# Reading a minibinder interface, mutation by mutation

The starting design is a helical minibinder of 68 residues that rests its first two helices against a cadherin-like domain-containing protein from Vibrio parahaemolyticus.

Target sequence: VTVTVNPVNDAPTIKVDAVESITEDAVSTDTVVATLEVVDTDTPEDQLTVSLENNSNGYFMLVGNEVKLTQAGVDAVNNDELNLKDLTISASVSDGVNPTASDSDSLVVNRVNDAPTVENAIADQV

Starting binder: SSPEERAQIYADALKGSKMTDKDEIKKVFKTNALSNQKNESDEYIDEMIKEFAKEMGYDYEELKALFQ

This is the structural model for those sequences.
């Protein structure tokens, strides 16, 4: 009986690098909110499965290594009733063998002051 | 959101993008469709495939085969 020692397949790693902030009314479906950095020296990139997590509202879409807002995401960011103050981008990667690796990062949503004041009302008239 | 709403979200984004290669478009759709399935059934995913194919003018069986 012989025992064969196979090389250990290293787990992939993922890093989510969100932008620091986005501003309501200044976003579009071209807005990149995060980039993903995936590393696995033992698995070809086309055999890795990268997934967005906690995206049930459909705000985000992964295109290549870039996470972009969908129109639903743009609408949500601009929706004063939702009053979003931040967004969290979560992602995971699997090679089908090792435990899934994950990461998340957050960005600030800058709200635009939409309530007129005496100062703002005067400026609008000029 | 419903599978129909989600498929529409992806279709609208991909129609508006500068991406014109159908194989790349289908790959991006697959990645994102599978990304949302932590609690989603196979039936949910299949309905999303069906609606995306309808919106993009793709053949459903050909698109579904990419998920197998």
């Amino acid at each position: 009986v012989t025992v064969t020692v196979n090389p250990v397949n290293d787990a992939p790693t993922i890093k989510v690098d969100a932008v620091e902030s986005i501003t309501e009314d200044a976003v579009s479906t071209d807005t990149v909110v995060a980039t993903l950095e995936v590393v696995d020296t033992d698995t070809p990139e086309d055999q890795l499965t990268v997934s967005l997590e906690n995206n049930s509202n459909g705000y985000f879409m992964l295109v290549g290594n870039e996470v972009k807002l969908t129109q639903a995401g743009v609408d949500a960011v601009n929706n004063d009733e939702l009053n979003l103050k931040d967004l969290t981008i979560s992602a995971s990667v699997s090679d089908g063998v090792n435990p899934t690796a994950s990461d998340s990062d957050s960005l600030v949503v800058n709200r635009v002051n939409d309530a007129p004041t005496v100062e703002n009302a005067i400026a609008d008239q000029v | 959101s419903s599978p129909e709403e989600r498929a529409q979200i992806y279709a609208d984004a991909l129609k508006g993008s500068k991406m014109t290669d159908k194989d790349e478009i289908k790959k991006v759709f697959k990645t994102n469709a599978l990304s949302n399935q932590k609690n989603e059934s196979d039936e949910y995913i299949d309905e999303m495939i069906k609606e995306f194919a309808k919106e993009m003018g793709y053949d459903y069986e050909e698109l579904k085969a990419l998920f197998q």

On binder helix 1, R6 hydrogen-bonds to the target backbone at N55 and S56 and lies against G58. Binder I9 meets target T70 and A72, while binder Y10 and L14 lean on target M61. On helix 2, V28 touches target V63, and binder N32 and S35 hydrogen-bond to the backbone of target strand residues L62 and L52, respectively.

Every structure and binding change here is computed, not measured. Each candidate is built from and compared with the best design so far, called the template.

## 1. N36D

Should N36D be considered a downgrade from the starting design?

Result: No, it is a predicted upgrade and becomes the template.

On helix 2, N36 only grazes target N55, and D36 has no steady contact. The gain appears at binder K38, which now forms a salt bridge with target E53 and hydrogen bonds with target S51 and S92. The aspartate may help indirectly by positioning this lysine.

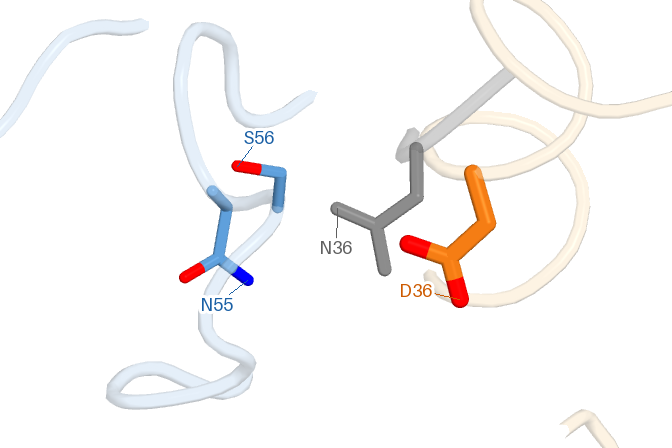
N36D near target N55 and S56, with the old side chain gray, the new one orange and target residues blue. Here and below, any dashes link polar atoms that lie close in one sampled model; the text follows the consensus of the predictions, so the two can differ.

## 2. R6E

If R6E is made, does binding suffer?

Result: Yes, predicted binding suffers badly.

Arginine donates hydrogen bonds to the target's N55 and S56 backbone, which glutamate cannot do. E6 merely brushes that loop, and binder K38 also loses its hydrogen bond to target S51.

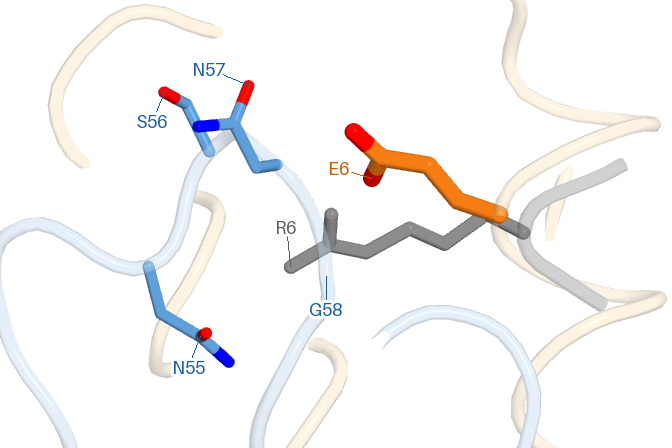
R6E beside target N55, S56, N57 and G58.

## 3. S35Q

In which direction does S35Q push binding?

Result: Sharply downward, in the prediction.

Glutamine keeps the hydrogen bond to target L52's backbone and adds packing against that residue, so the contacts don't explain the drop. A longer side chain may fit poorly this close to the strand.

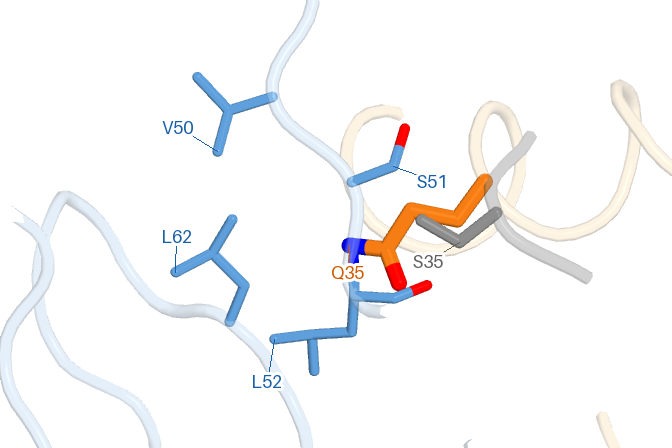
S35Q with target V50, S51, L52 and L62.

## 4. Q37K+I45L

What does Q37K+I45L do to affinity?

Result: It raises predicted affinity, and both mutations join the template.

Neither position 37 on helix 2 nor position 45 on helix 3 steadily touches the target, before or after. The contacts offer no explanation, and neither mutation can be credited alone.

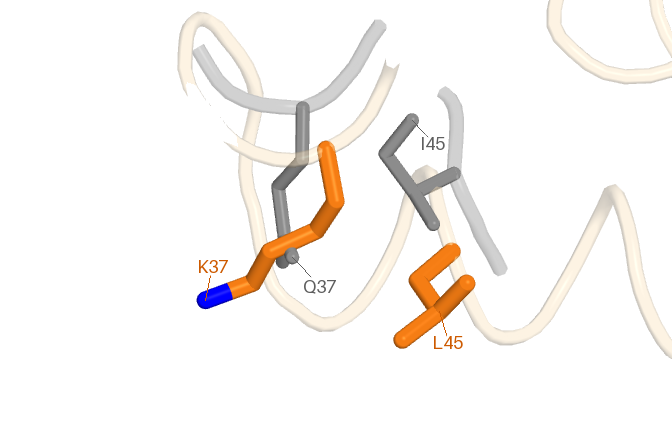
Q37K+I45L, with no target residue close enough to draw.

## 5. I9L

Is I9L a step down from the template?

Result: No, it is a predicted step up and is carried forward.

Leucine keeps isoleucine's contacts with target T70 and A72 and also reaches Q71. Moving the side chain's branch outward probably gives a better fit where this target loop enters a helix.

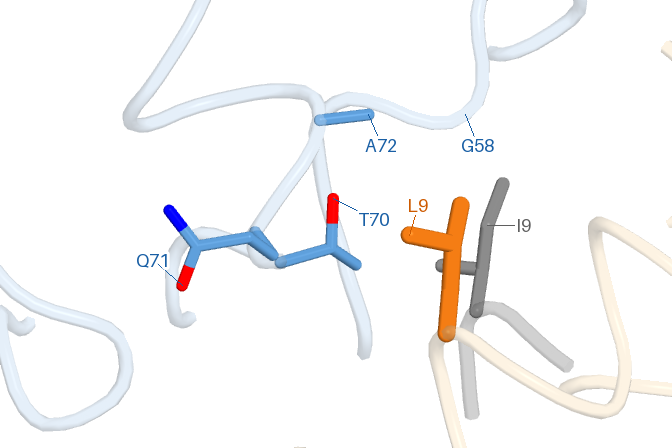
I9L with target G58, T70, Q71 and A72.

## 6. L9T+K38S

Would L9T+K38S hurt binding?

Result: Yes, modelled binding falls steeply.

The smaller threonine keeps target T70 but gives up Q71 and A72, while S38 loses the lysine's salt bridge and hydrogen bonds. Binder S35 switches its backbone partner from target L52 to V50. New contacts from binder A13 and K18 don't compensate, and the blame can't be divided between the mutations.

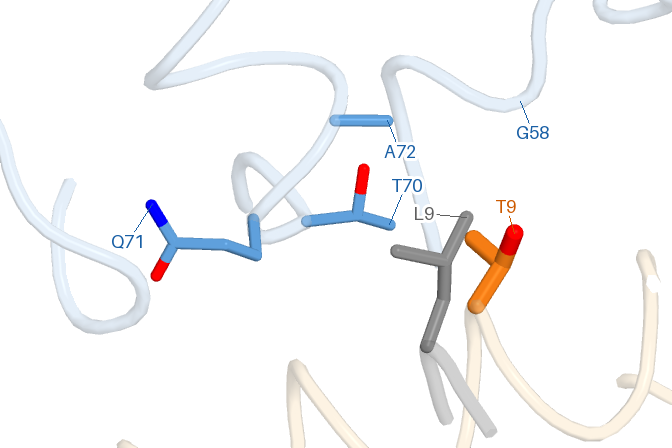
L9T with target G58, T70, Q71 and A72.

## 7. Y10N

Which way does Y10N move binding?

Result: Far downward, by prediction.

Y10 lays its ring against target M61, a favorable pairing of aromatic and methionine side chains. With asparagine, the binder can't be placed reliably, so its new contacts are unknown. The ring may be an anchor for helix 1.

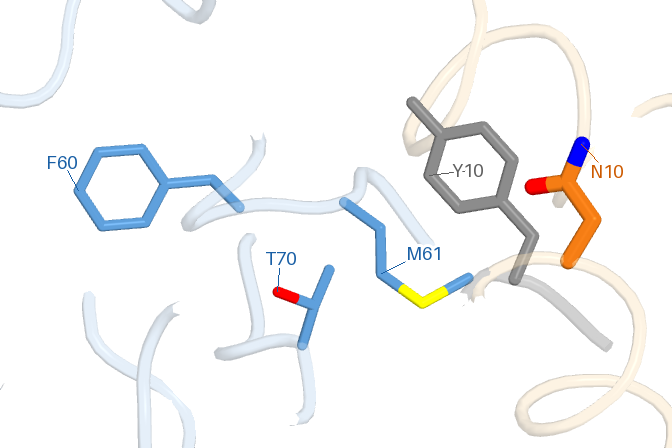
Y10N laid onto the template's pose, with target F60, M61 and T70.

## 8. R6K

How does R6K affect affinity?

Result: Predicted affinity is essentially unchanged, and the template keeps R6.

Lysine retains the hydrogen bond to target N55 and rests on G58, while binder S1 picks up a backbone hydrogen bond with target S56. Another long, positive donor seems an adequate substitute.

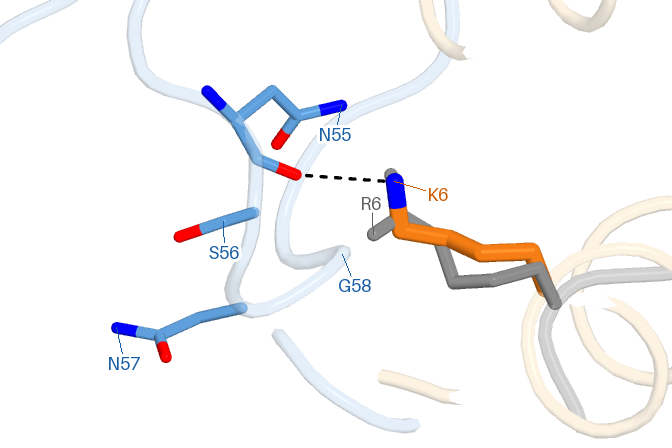
R6K beside target N55, S56, N57 and G58.

## 9. R6L+K38N

Does R6L+K38N count as a downgrade?

Result: Yes, it is a predicted downgrade.

Leucine's side chain can't hydrogen-bond to the target loop, and the short, neutral N38 loses target S51 and S92 and only skims E53. Binder S1 gains hydrogen bonds to target S56 and N57, perhaps cushioning the combined loss.

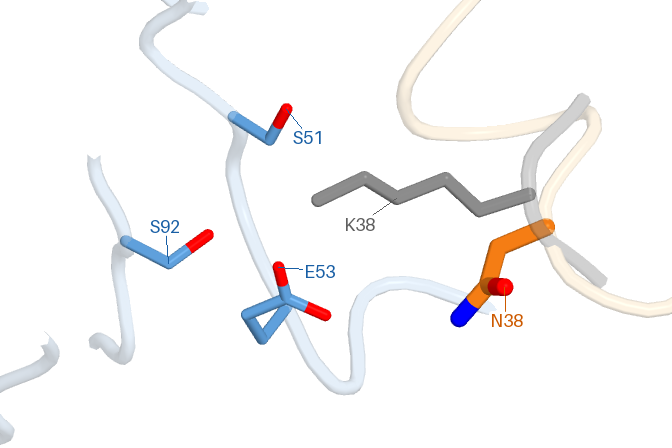
K38N with target S51, E53 and S92.

## 10. N32S

Does binding suffer with N32S?

Result: Yes, the computed loss is large.

N32 nestles against target M61 and L62 and hydrogen-bonds to the L62 backbone. Serine is also polar, but it hardly reaches either residue and is apparently too short to make the bond.

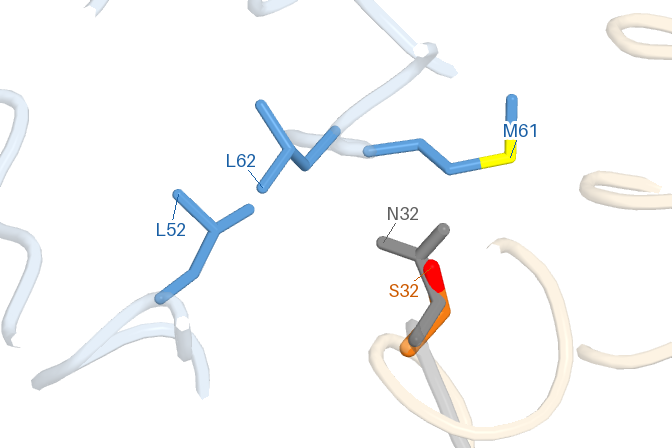
N32S with target L52, M61 and L62.

## 11. S35H

Where does S35H send binding?

Result: Predicted binding goes a long way down.

Histidine touches more of the target but hydrogen-bonds to its backbone at V50 instead of L52. Binder K38 also stops packing against target S51, suggesting that the ring disturbs the local fit.

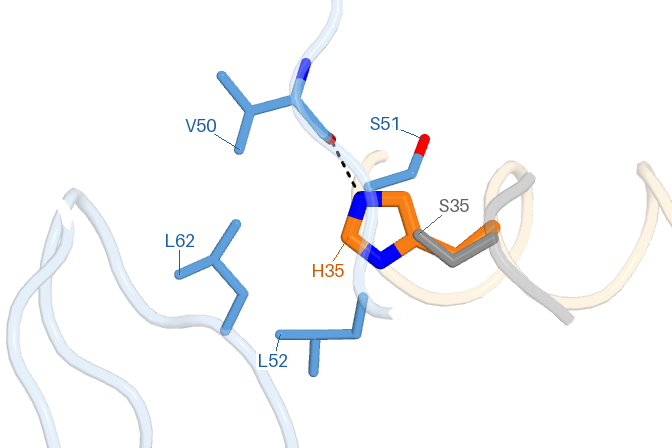
S35H with target V50, S51, L52 and L62.

## 12. L9F

What happens to affinity with L9F?

Result: Modelled affinity drops sharply.

Phenylalanine keeps target T70 and A72 but trades Q71 for G58. Binder Y10 and A13 gain contacts with target T70 and T29, respectively, so the ring may nudge helix 1 into a less favorable position.

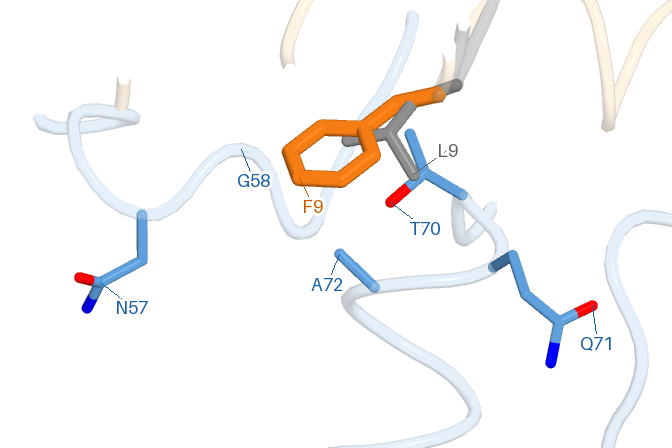
L9F with target N57, G58, T70, Q71 and A72.

## 13. L14Y

Should L14Y be seen as a step backward?

Result: Yes, a big one in the prediction.

Both side chains lie against target M61, so the contacts leave the loss unexplained. Tyrosine's bulk or its hydroxyl may be hard to accommodate.

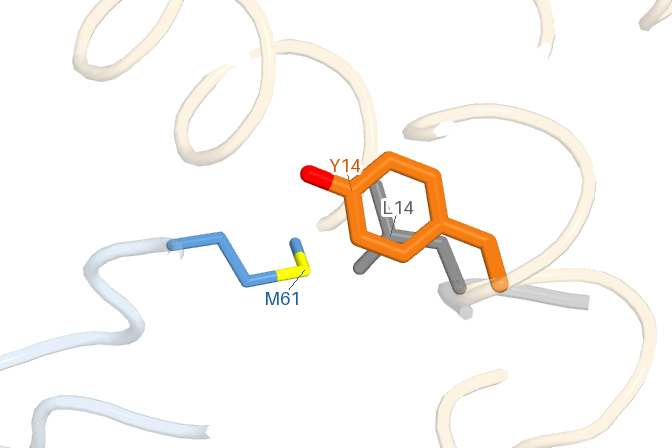
L14Y beside target M61.

## 14. S35Y

Would S35Y weaken binding?

Result: Yes, binding is predicted to be much weaker.

Tyrosine spreads over target S51, L52 and E53, exchanging the backbone hydrogen bond at L52 for one at N54. Binder K38 loses its hold on target S51, possibly through crowding.

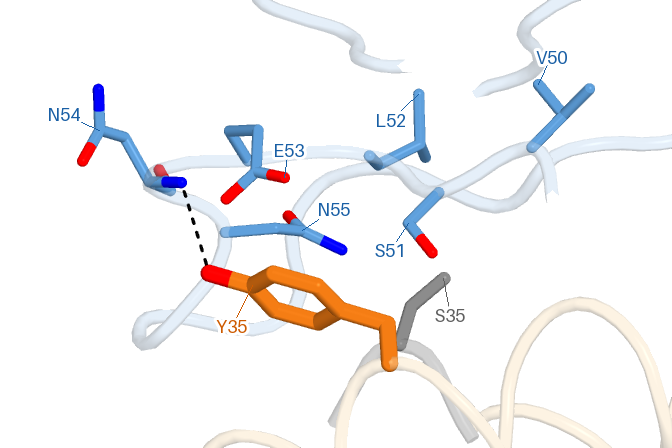
S35Y along target residues V50 through N55.

## 15. L9H+S35I

In which direction does L9H+S35I take binding?

Result: Steeply downward, as modelled.

H9 keeps target A72 but loses T70 and Q71. I35 lies against the target strands without a hydroxyl to bond to L52, and binder K38 no longer rests on target S51. Either mutation, or both, could be responsible.

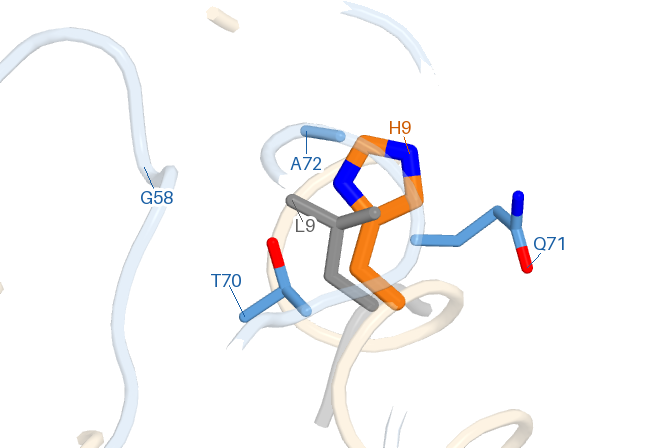
L9H with target G58, T70, Q71 and A72.

## 16. D36Y

What does D36Y do to affinity?

Result: It greatly lowers predicted affinity.

In the template, D36 only grazes target N55. Tyrosine makes direct contact with target S56, but binder K38 loses its hydrogen bond and packing with target S51. This again suggests that position 36 acts through K38.

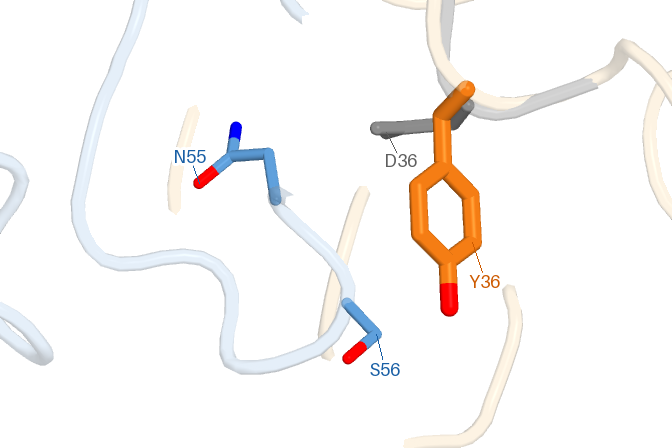
D36Y near target N55 and S56.

## 17. L9Y

Is L9Y a downgrade from the template?

Result: Yes, a predicted downgrade, though milder than L9F.

Like phenylalanine, tyrosine touches target G58, T70 and A72 and misses Q71. A flat ring seems to fit less well than leucine, but these contacts don't show why tyrosine costs less.

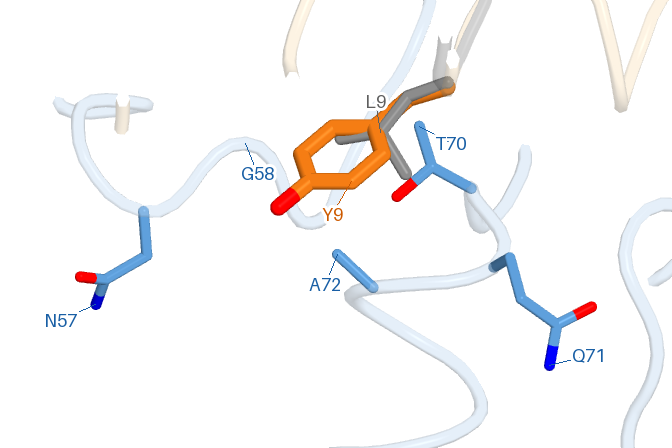
L9Y with target N57, G58, T70, Q71 and A72.

## The final design

The best design is candidate 5, which carries I9L+N36D+Q37K+I45L. It is predicted to bind far better than the start, and its interface is modelled with confidence.

Final binder: SSPEERAQLYADALKGSKMTDKDEIKKVFKTNALSDKKNESDEYLDEMIKEFAKEMGYDYEELKALFQ

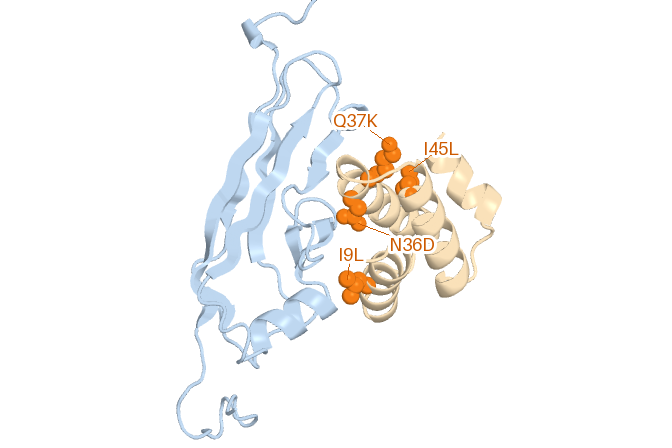
The final complex, with the target pale blue, the binder pale orange and side chains that differ from the start as orange spheres.

## What this target wants

The predictions favor side chains that reach the target's exposed backbone at a suitable length. That means arginine or lysine at binder position 6 for the target's N55 loop, asparagine at 32 for target L62, and a small serine at 35 for target L52.

For packing, they favor leucine at binder position 9 against target T70 through A72, with binder Y10 and L14 on target M61. Binder A13 and V28 also touch the target, though neither is varied. Binder K38 complements target E53, S51 and S92, apparently helped by binder D36, and Q37K+I45L is favored as a pair.

The substitutions to avoid are a negative charge at binder position 6, rings at 9, tyrosine at 14 or 36, shorter polar residues at 10 or 32, and larger ones at 35. Extra contact alone is a poor guide, since several bulkier side chains touch more of the target yet are predicted to bind much less well.